This review covers a nanobody built against a DUF559 domain-containing protein from Cellulomonas sp. RIT-PI-Y. Both the structures and the verdicts on binding are computed, the latter from how a structure prediction model rates each interface; nothing here is measured.

Target sequence: MEQTWVQLAAELSPQELVVLGDAMLRRRGPWTSVRQLTDAVARMAPGTRGVARAREALPLLRAGTDSCQETRLRLVLIAGGLPTPRVNEPVFASNGTFIALPDLSFPDDRVAIEYDGDLHRTDRSTWQRDVRRRRMLDAAGWAVISCTAHDISHPTNALTAIYTTLRSHRRR
Starting nanobody: QVQLVESGGALVQPGGSLRLSCAASGFTIKGKVLRWYRQAPGKEREWVAGMISGIGLISYEDSVKGRFTISRDDARNTVYLQMNSLKPEDTAVYYCNVYDGRNYWGQGTQVTVSS

Predicted structure:
Amino acid sequence: MEQTWVQLAAELSPQELVVLGDAMLRRRGPWTSVRQLTDAVARMAPGTRGVARAREALPLLRAGTDSCQETRLRLVLIAGGLPTPRVNEPVFASNGTFIALPDLSFPDDRVAIEYDGDLHRTDRSTWQRDVRRRRMLDAAGWAVISCTAHDISHPTNALTAIYTTLRSHRRR
Amino acid sequence: QVQLVESGGALVQPGGSLRLSCAASGFTIKGKVLRWYRQAPGKEREWVAGMISGIGLISYEDSVKGRFTISRDDARNTVYLQMNSLKPEDTAVYYCNVYDGRNYWGQGTQVTVSS
Repeated sequence: MEQTWVQLAAELSPQELVVLGDAMLRRRGPWTSVRQLTDAVARMAPGTRGVARAREALPLLRAGTDSCQETRLRLVLIAGGLPTPRVNEPVFASNGTFIALPDLSFPDDRVAIEYDGDLHRTDRSTWQRDVRRRRMLDAAGWAVISCTAHDISHPTNALTAIYTTLRSHRRR
Repeated sequence: QVQLVESGGALVQPGGSLRLSCAASGFTIKGKVLRWYRQAPGKEREWVAGMISGIGLISYEDSVKGRFTISRDDARNTVYLQMNSLKPEDTAVYYCNVYDGRNYWGQGTQVTVSS
């Protein structure tokens, strides 16, 4: 798998190379690791086509994403003036009980960002778990901001909402 | 030491164009996140454009998309903002930002769009 990522570095746009790398590092059943991808790039012969793209993409890779759109959202948020969000960082209650695993988060500010692209979340048991999860996050002082595919291409409203919430949670 | 200096702000007529420059010294911009912000009188500073320079990802605030272009020259260690089809609502102090886990800011340059 590492060799495939390295070979595609010459073919893919740099952004799609990050998206592919994150997909290979996915939360459930990852095919590789950041270390293995780093070692594979280090073994590329000097002047190999795509090596510069692979080197530029490596620091932007994050393990634990569940979809390509989560990576695209993360990159747009960084370009949009936010710090680098945490990916796949669990949220716990003060008593240590697990609450949630947000797609992206700013834990110091207690802000979670979730990509809403799942058309099959009308199943009742999934809906009930989502409601309970949102209540537990709210009780723990976390704000949750939902983003869609529209926000990736038209980010202003999402960025404004996130900035406003971050400032609100930092108020002294 | 570390410094960002914006230049190119001016008074222009509506529909006009300007190119802002942001020269960095004391560090290199290569591989970093490059951003432009603006602040109109009495308003909060707002993000305008950003680039993840290592991968060429570029994003714009919705109202400037198609009119403004962020770019860079690594050899000159300089970030640019080309502003076309300027409107009175683009009147602001424009700030350069570079991010590498920490934020570095310039002092700003005034752009005024008025007939």

The starting design sits on a mostly greasy groove between target helices, with CDR2 at its centre. Binder I52 lies against target L60, L75, I78 and A79, while I55 reaches target P14, Q15, V18, L60 and L75. L57, also in CDR2, covers target Q15 and L75. From CDR1, V33 rests on target I78, and R35 hydrogen-bonds to the backbone of target I78 and L82. In CDR3, Y99 lies on target P83 and hydrogen-bonds to the backbone of T84. The framework adds W47, which covers target A79, G80, P155 and L159, and a polar edge where E61, D62 and K65 meet target S153, H154 and T156. This design is the first reference.

## G31S + L57D

The G31S + L57D variant should bind the target much less avidly than the reference, by prediction, so the reference stays. G31, in CDR1, only grazes target E56, while L57 in CDR2 lies on target Q15 and L75. The model finds no trustworthy pose for the variant, so there are no new contacts to compare. An acidic side chain is a poor match for L75, which may contribute, but the two changes are not separated.

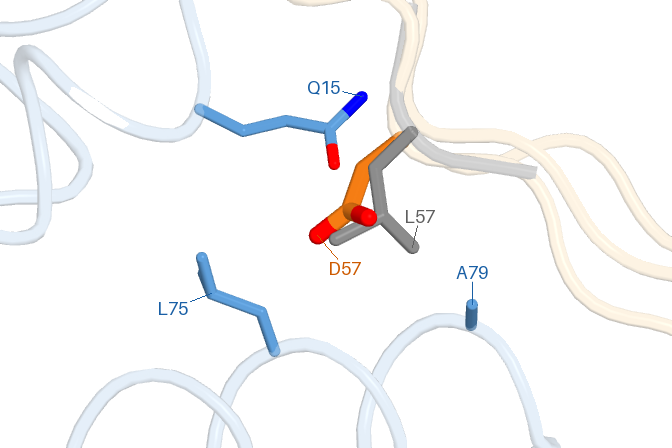
L57D laid onto the earlier design's pose, with the old side chain in gray, the new one in orange and target Q15, L75 and A79 in blue. These views use one predicted model apiece and draw its polar contacts as dashes; the text follows the consensus of the predictions, so the two can differ.

## G31R

The G31R variant is scored against the reference, and its predicted binding is judged equivalent; the reference is kept. Glycine at this CDR1 position has no side chain and makes only slight contact with target E56. Arginine lies against E56 and forms a salt bridge with it. The charges are well matched, yet the score does not move, perhaps because an exposed salt bridge gives back much of what it costs to strip water from both partners.

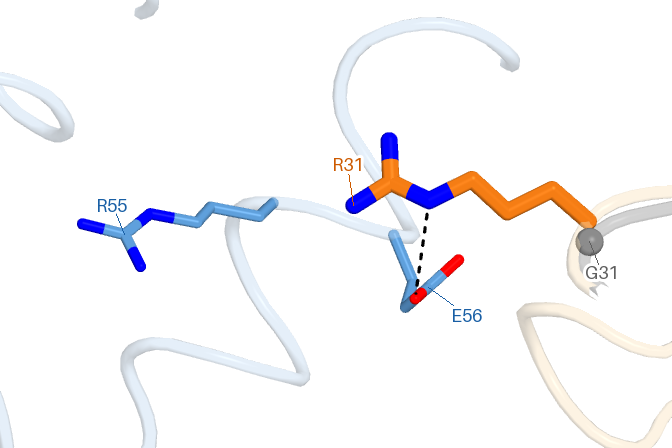
G31R beside target R55 and E56.

## L57F

Relative to the reference, L57F is predicted to strengthen the association with the target, and it becomes the new reference. Leucine at this CDR2 position covers target Q15 and L75. Phenylalanine keeps both and extends to V76 and A79, while binder D62 gains a hydrogen bond to the backbone of target T156. The larger, aromatic side chain probably helps by covering more of the greasy surface.

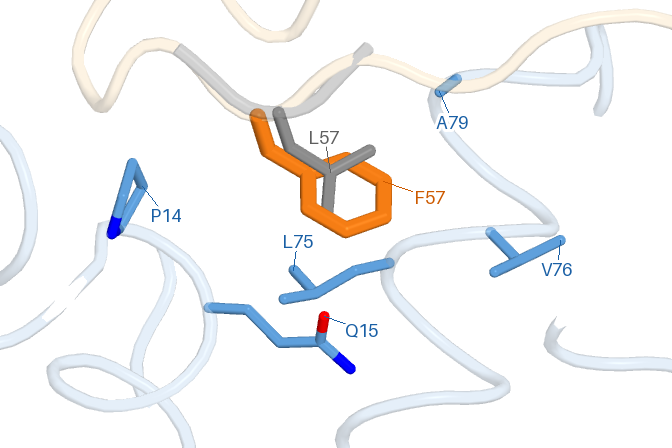
L57F against target P14, Q15, L75, V76 and A79.

## G31R, on the F57 background

G31R, now combined with F57, should bind the target just as the reference does, according to the model, and is not carried forward. Glycine 31 has no steady contact here. Arginine again forms a salt bridge with target E56 and lies against it, and binder I55 also comes to touch E56. As before, a good charge match adds contacts without a predicted gain, which suggests that this exposed pairing is worth little by itself.

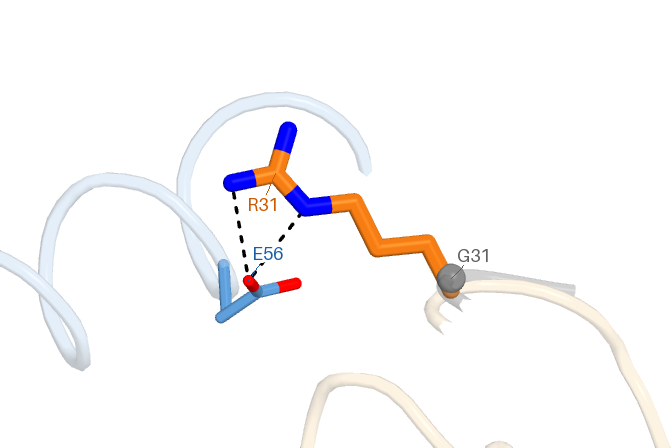
G31R, on the F57 background, beside target E56.

## V33I + I52D

The V33I + I52D variant is scored against the reference, and its predicted binding is judged far worse; the reference stands. In CDR1, V33 touches target I78. In CDR2, I52 sits among target L60, L75, I78 and A79. No reliable pose emerges for the variant. V33I is a small, greasy-for-greasy change, whereas I52D places a negative charge among hydrophobic side chains, so the aspartate is the likelier culprit, though the pair cannot prove it.

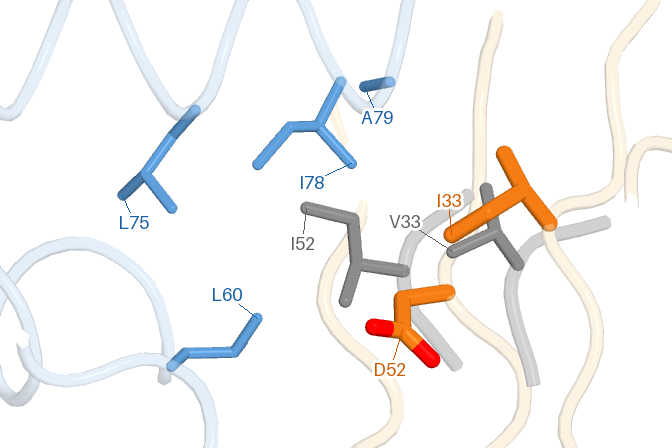
V33I and I52D near target L60, L75, I78 and A79.

## G50R + G56W

Relative to the reference, G50R + G56W is predicted to weaken the association with the target severely, and the reference is unchanged. Both positions are glycines in CDR2: G50 just grazes target A79, and G56 has no steady contact. The model gives no dependable pose for the variant. Two large side chains replace two residues that have none, so crowding is a reasonable suspicion, but the old contacts do not show which change matters more.

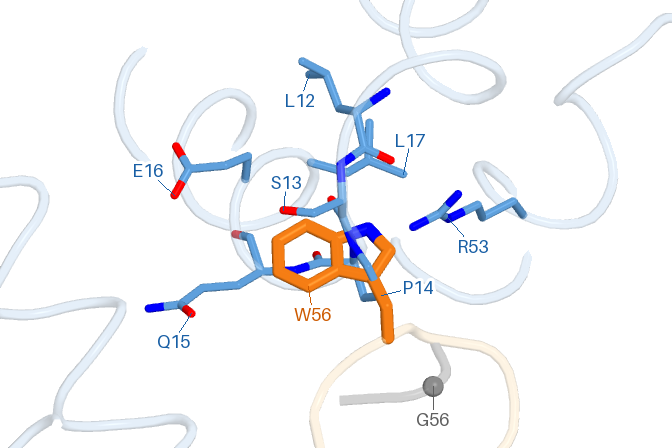
G56W laid onto the earlier design's pose, near target L12, S13, P14, Q15, E16, L17 and R53.

## S59I

The S59I variant should bind the target about as well as the reference, by prediction, and the reference is retained. Serine 59, late in CDR2, makes only light contact with target V76, A79 and P155. Isoleucine settles properly on V76 and A79, and binder Y37 gains a hydrogen bond to the backbone of target G81. Against that, W47 loses its contact with P155, and D62 loses both its contact with H154 and a hydrogen bond to the backbone of T156. The greasy gain and the losses nearby may roughly cancel.

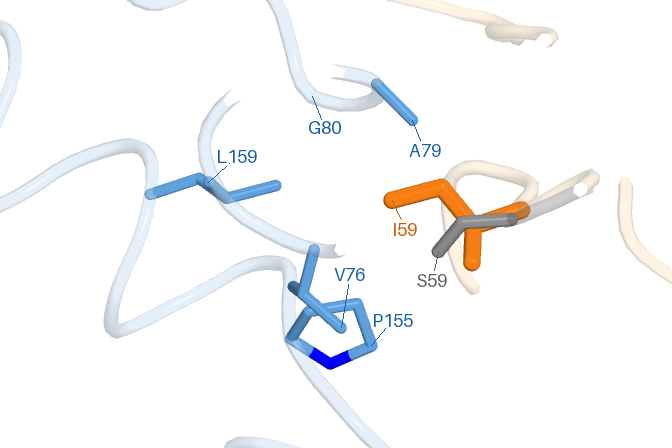
S59I near target V76, A79, G80, P155 and L159.

## I55Y + Y99L

The I55Y + Y99L variant is scored against the reference, and its predicted binding is judged far worse; the reference is not replaced. I55, in CDR2, nestles against target P14, V18, A57 and L60, while Y99 in CDR3 lies on target P83. The variant yields no pose worth trusting. Tyrosine is bulkier and more polar than the isoleucine it replaces, and leucine gives up an aromatic ring beside a proline. Either could hurt, and nothing here tells them apart.

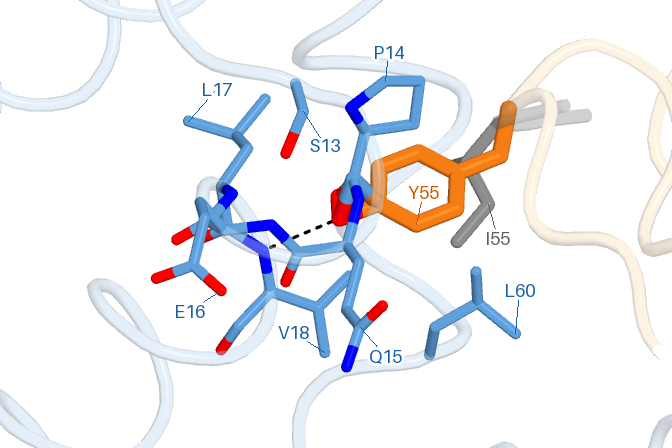
I55Y near target S13, P14, Q15, E16, L17, V18 and L60.

## F57T + Y99F

Relative to the reference, F57T + Y99F is predicted to weaken the association with the target by a wide margin, so the reference holds. F57 covers target Q15, L75, V76 and A79. Threonine keeps Q15 and L75, and gains a hydrogen bond to Q15, but loses V76 and A79. F99 stays on target P83, as Y99 does, while D62 loses a hydrogen bond to the backbone of T156. The smaller side chain at 57 leaves greasy surface uncovered, a plausible cause, although removing the tyrosine hydroxyl may also count.

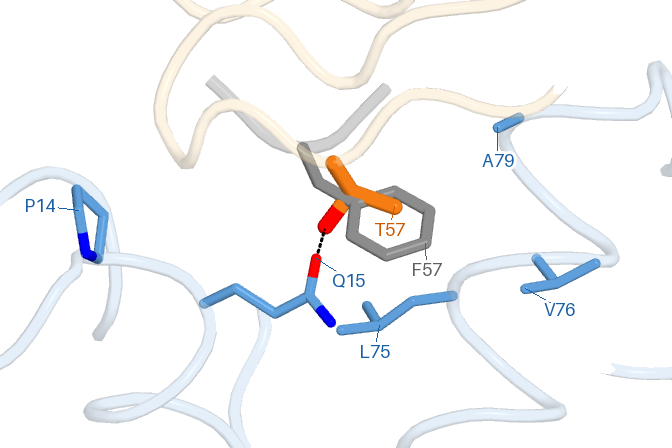
F57T near target P14, Q15, L75, V76 and A79.

## R35S + F57Q

The R35S + F57Q variant should bind the target far less avidly than the reference, according to the model, and is set aside. In CDR1, R35 hydrogen-bonds to the backbone of target I78 and L82 and lies against G81; F57 covers its patch of Q15, L75, V76 and A79. No convincing pose is found for the variant. Serine is too short to replace arginine's reach, and glutamine is a polar stand-in for an aromatic ring. Both are likely liabilities, with their shares unknown.

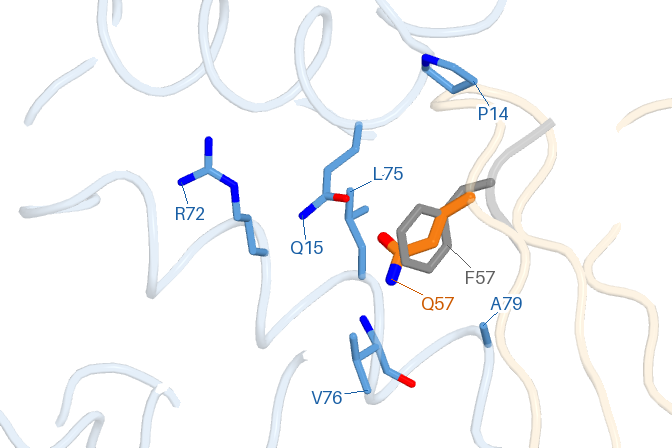
F57Q laid onto the earlier design's pose, near target P14, Q15, R72, L75, V76 and A79.

## G50N + S59P

The G50N + S59P variant is scored against the reference, and its predicted binding is judged far worse; the reference remains. Both CDR2 residues make only light contact, G50 with target A79 and S59 with V76, A79 and P155. The variant has no pose the model is sure of. Such small contacts do not explain so large a loss. Proline restricts the backbone, which may disturb the loop, but N50 could equally be responsible.

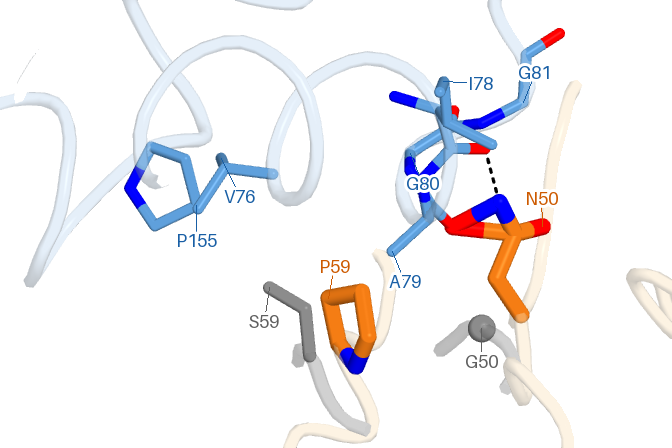
G50N and S59P near target V76, I78, A79, G80, G81 and P155.

## I52S + G54H

Relative to the reference, I52S + G54H is predicted to weaken the association with the target greatly, and the reference does not change. I52 fills the space beside target L60, L75, I78 and A79, while G54, also in CDR2, brushes target E56. The model offers no credible pose. Serine is smaller and more polar than isoleucine, a poor trade in a greasy setting, but the histidine's part in the loss is unresolved.

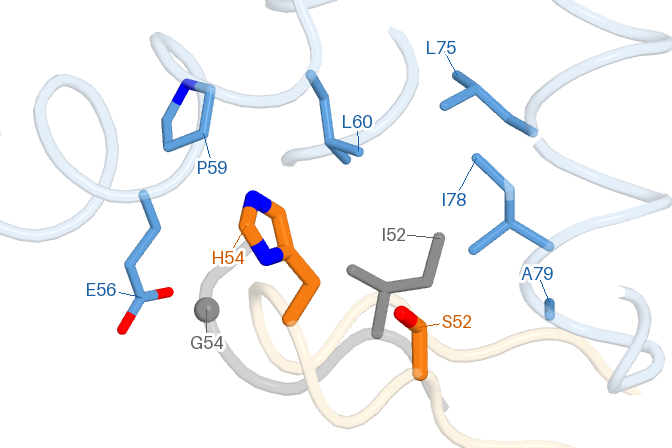
I52S and G54H near target E56, P59, L60, L75, I78 and A79.

## G31R + G54S

The G31R + G54S variant should bind the target more avidly than the reference, by prediction, and takes over as the reference. R31 forms a salt bridge with target E56 and lies against it. In CDR2, S54 now rests on E56 too, where glycine only brushed it. A small polar side chain suits an acidic neighbour. G31R alone leaves the score level on this same background, so the serine or the combination probably matters, but G54S is not tested alone.

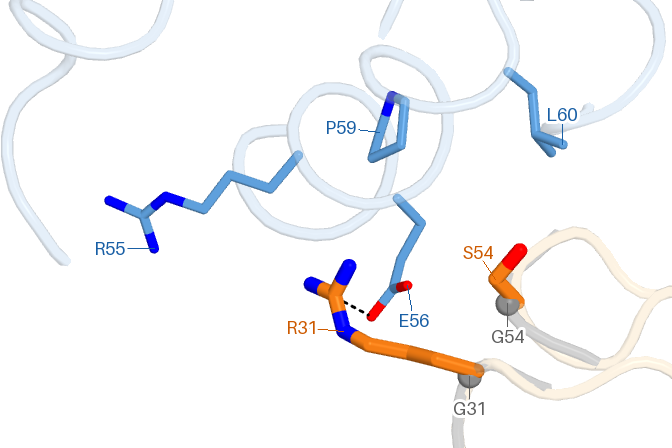
G31R and G54S near target R55, E56, P59 and L60.

## S54Y

The S54Y variant is scored against the reference, and its predicted binding is judged worse; the reference is kept. Serine 54 touches target E56. Tyrosine keeps that contact and adds L60, so the contact list grows while the score falls. The contacts do not explain the result; the cost of fitting a much larger side chain is one possibility.

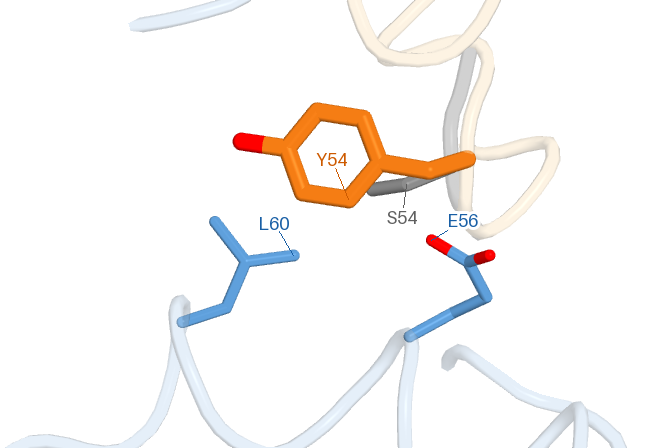
S54Y beside target E56 and L60.

## R31P

Relative to the reference, R31P is not predicted to alter the association with the target, and it is not adopted. The change removes the salt bridge between R31 and target E56, leaving P31 without a steady contact, while binder Y99 picks up contact with target P83. Losing a charge pair at no predicted cost again suggests that the exposed salt bridge contributes little.

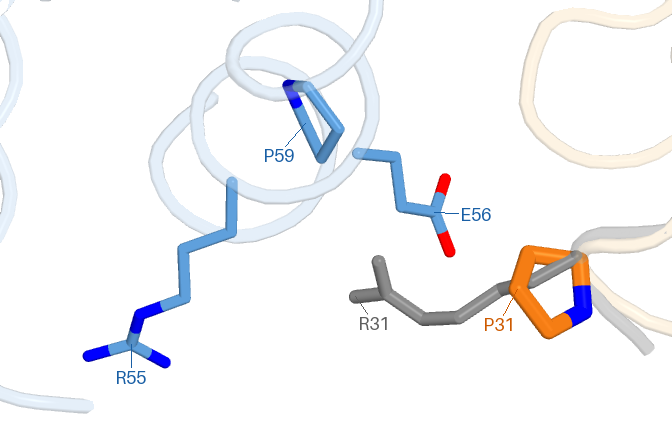
R31P near target R55, E56 and P59.

## R31L + R35N

The R31L + R35N variant should bind the target far less avidly than the reference, according to the model, which leaves the reference in place. L31 only grazes target E56. N35 makes slight contact with A79, G80 and G81, and the hydrogen bonds from R35 to the backbone of I78 and L82 are gone. W47, S54 and D62 each lose a contact as well, while I52 and Y99 gain one. Since R31P is tolerated, the shorter side chain at 35 is the likelier cause, though leucine is not proline.

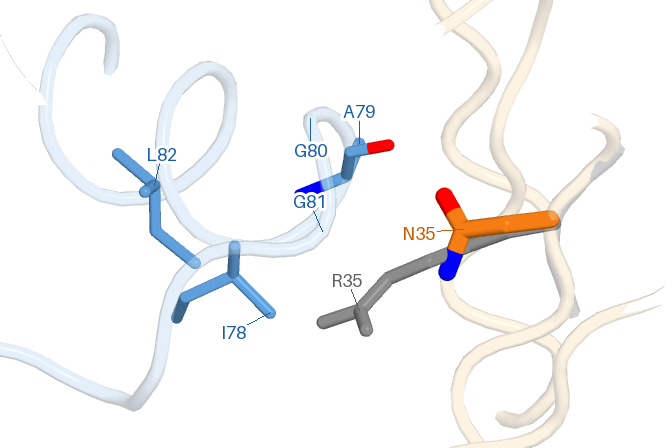
R35N near target I78, A79, G80, G81 and L82.

## I52M + I55M

The I52M + I55M variant is scored against the reference, and its predicted binding is judged far worse, so the reference stands. M52 keeps L75 and I78 and gains A79, but loses L60. M55 leaves target P14, Q15, V18, L60 and L75 altogether and lies on target R53 instead. R31 and S54 also lose their packing on E56. Methionine is greasy but flexible, and may hold this shape less well than isoleucine; the larger contact loss is at 55.

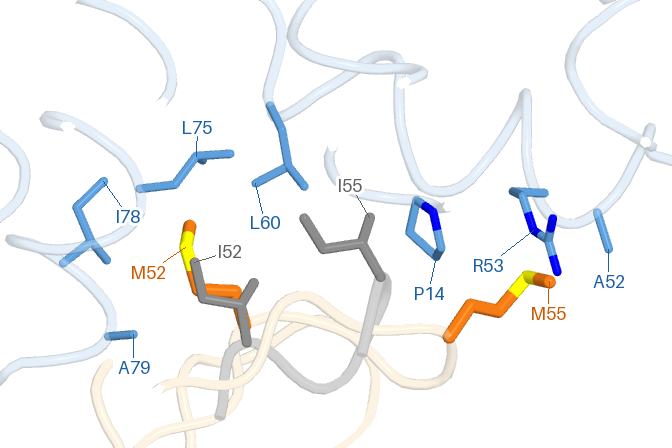
I52M and I55M near target P14, A52, R53, L60, L75, I78 and A79.

## The resulting design

The best design overall carries G31R + G54S + L57F and is predicted to bind far better than the starting nanobody.

Final nanobody: QVQLVESGGALVQPGGSLRLSCAASGFTIKRKVLRWYRQAPGKEREWVAGMISSIGFISYEDSVKGRFTISRDDARNTVYLQMNSLKPEDTAVYYCNVYDGRNYWGQGTQVTVSS

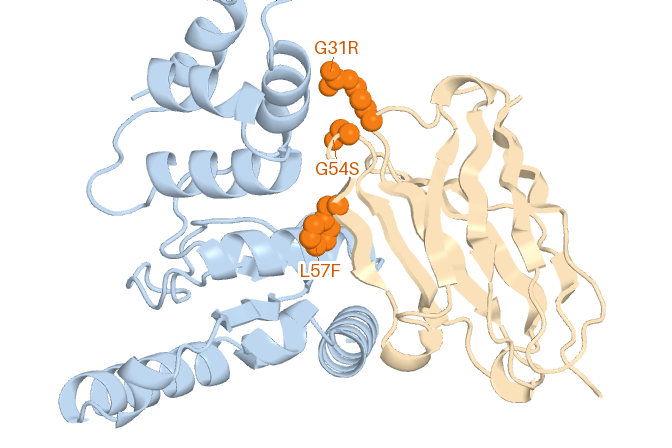
The whole final complex, with the target in pale blue, the binder in pale orange and the changed side chains as orange spheres.

## What this target wants from a binder

The predictions favor a greasy CDR2 centre. Position 57 has the clearest evidence: phenylalanine beats leucine on its own, while aspartate, threonine and glutamine all appear in much weaker pairs. Isoleucine is the best residue seen at 52 and 55. Aspartate, serine and methionine at 52, and tyrosine and methionine at 55, all come with large predicted losses, but always alongside a second change.

Around target E56, a small polar residue at 54 looks favorable, and tyrosine there is worse by itself. Position 31 is permissive: arginine and proline score alike, so its salt bridge is no reason to expect tighter binding.

R35 is worth keeping for its reach to the target backbone; serine and asparagine both accompany large losses, again in pairs. Y99 also looks worth keeping, with the same doubt. Glycines 50 and 56 are best left alone until their replacements are tried singly. Position 59 accepts isoleucine without gain, while proline there remains suspect. W47, E61, D62 and K65 hold the framework edge in the model, but no variant changes them, so their importance is inferred from contacts alone.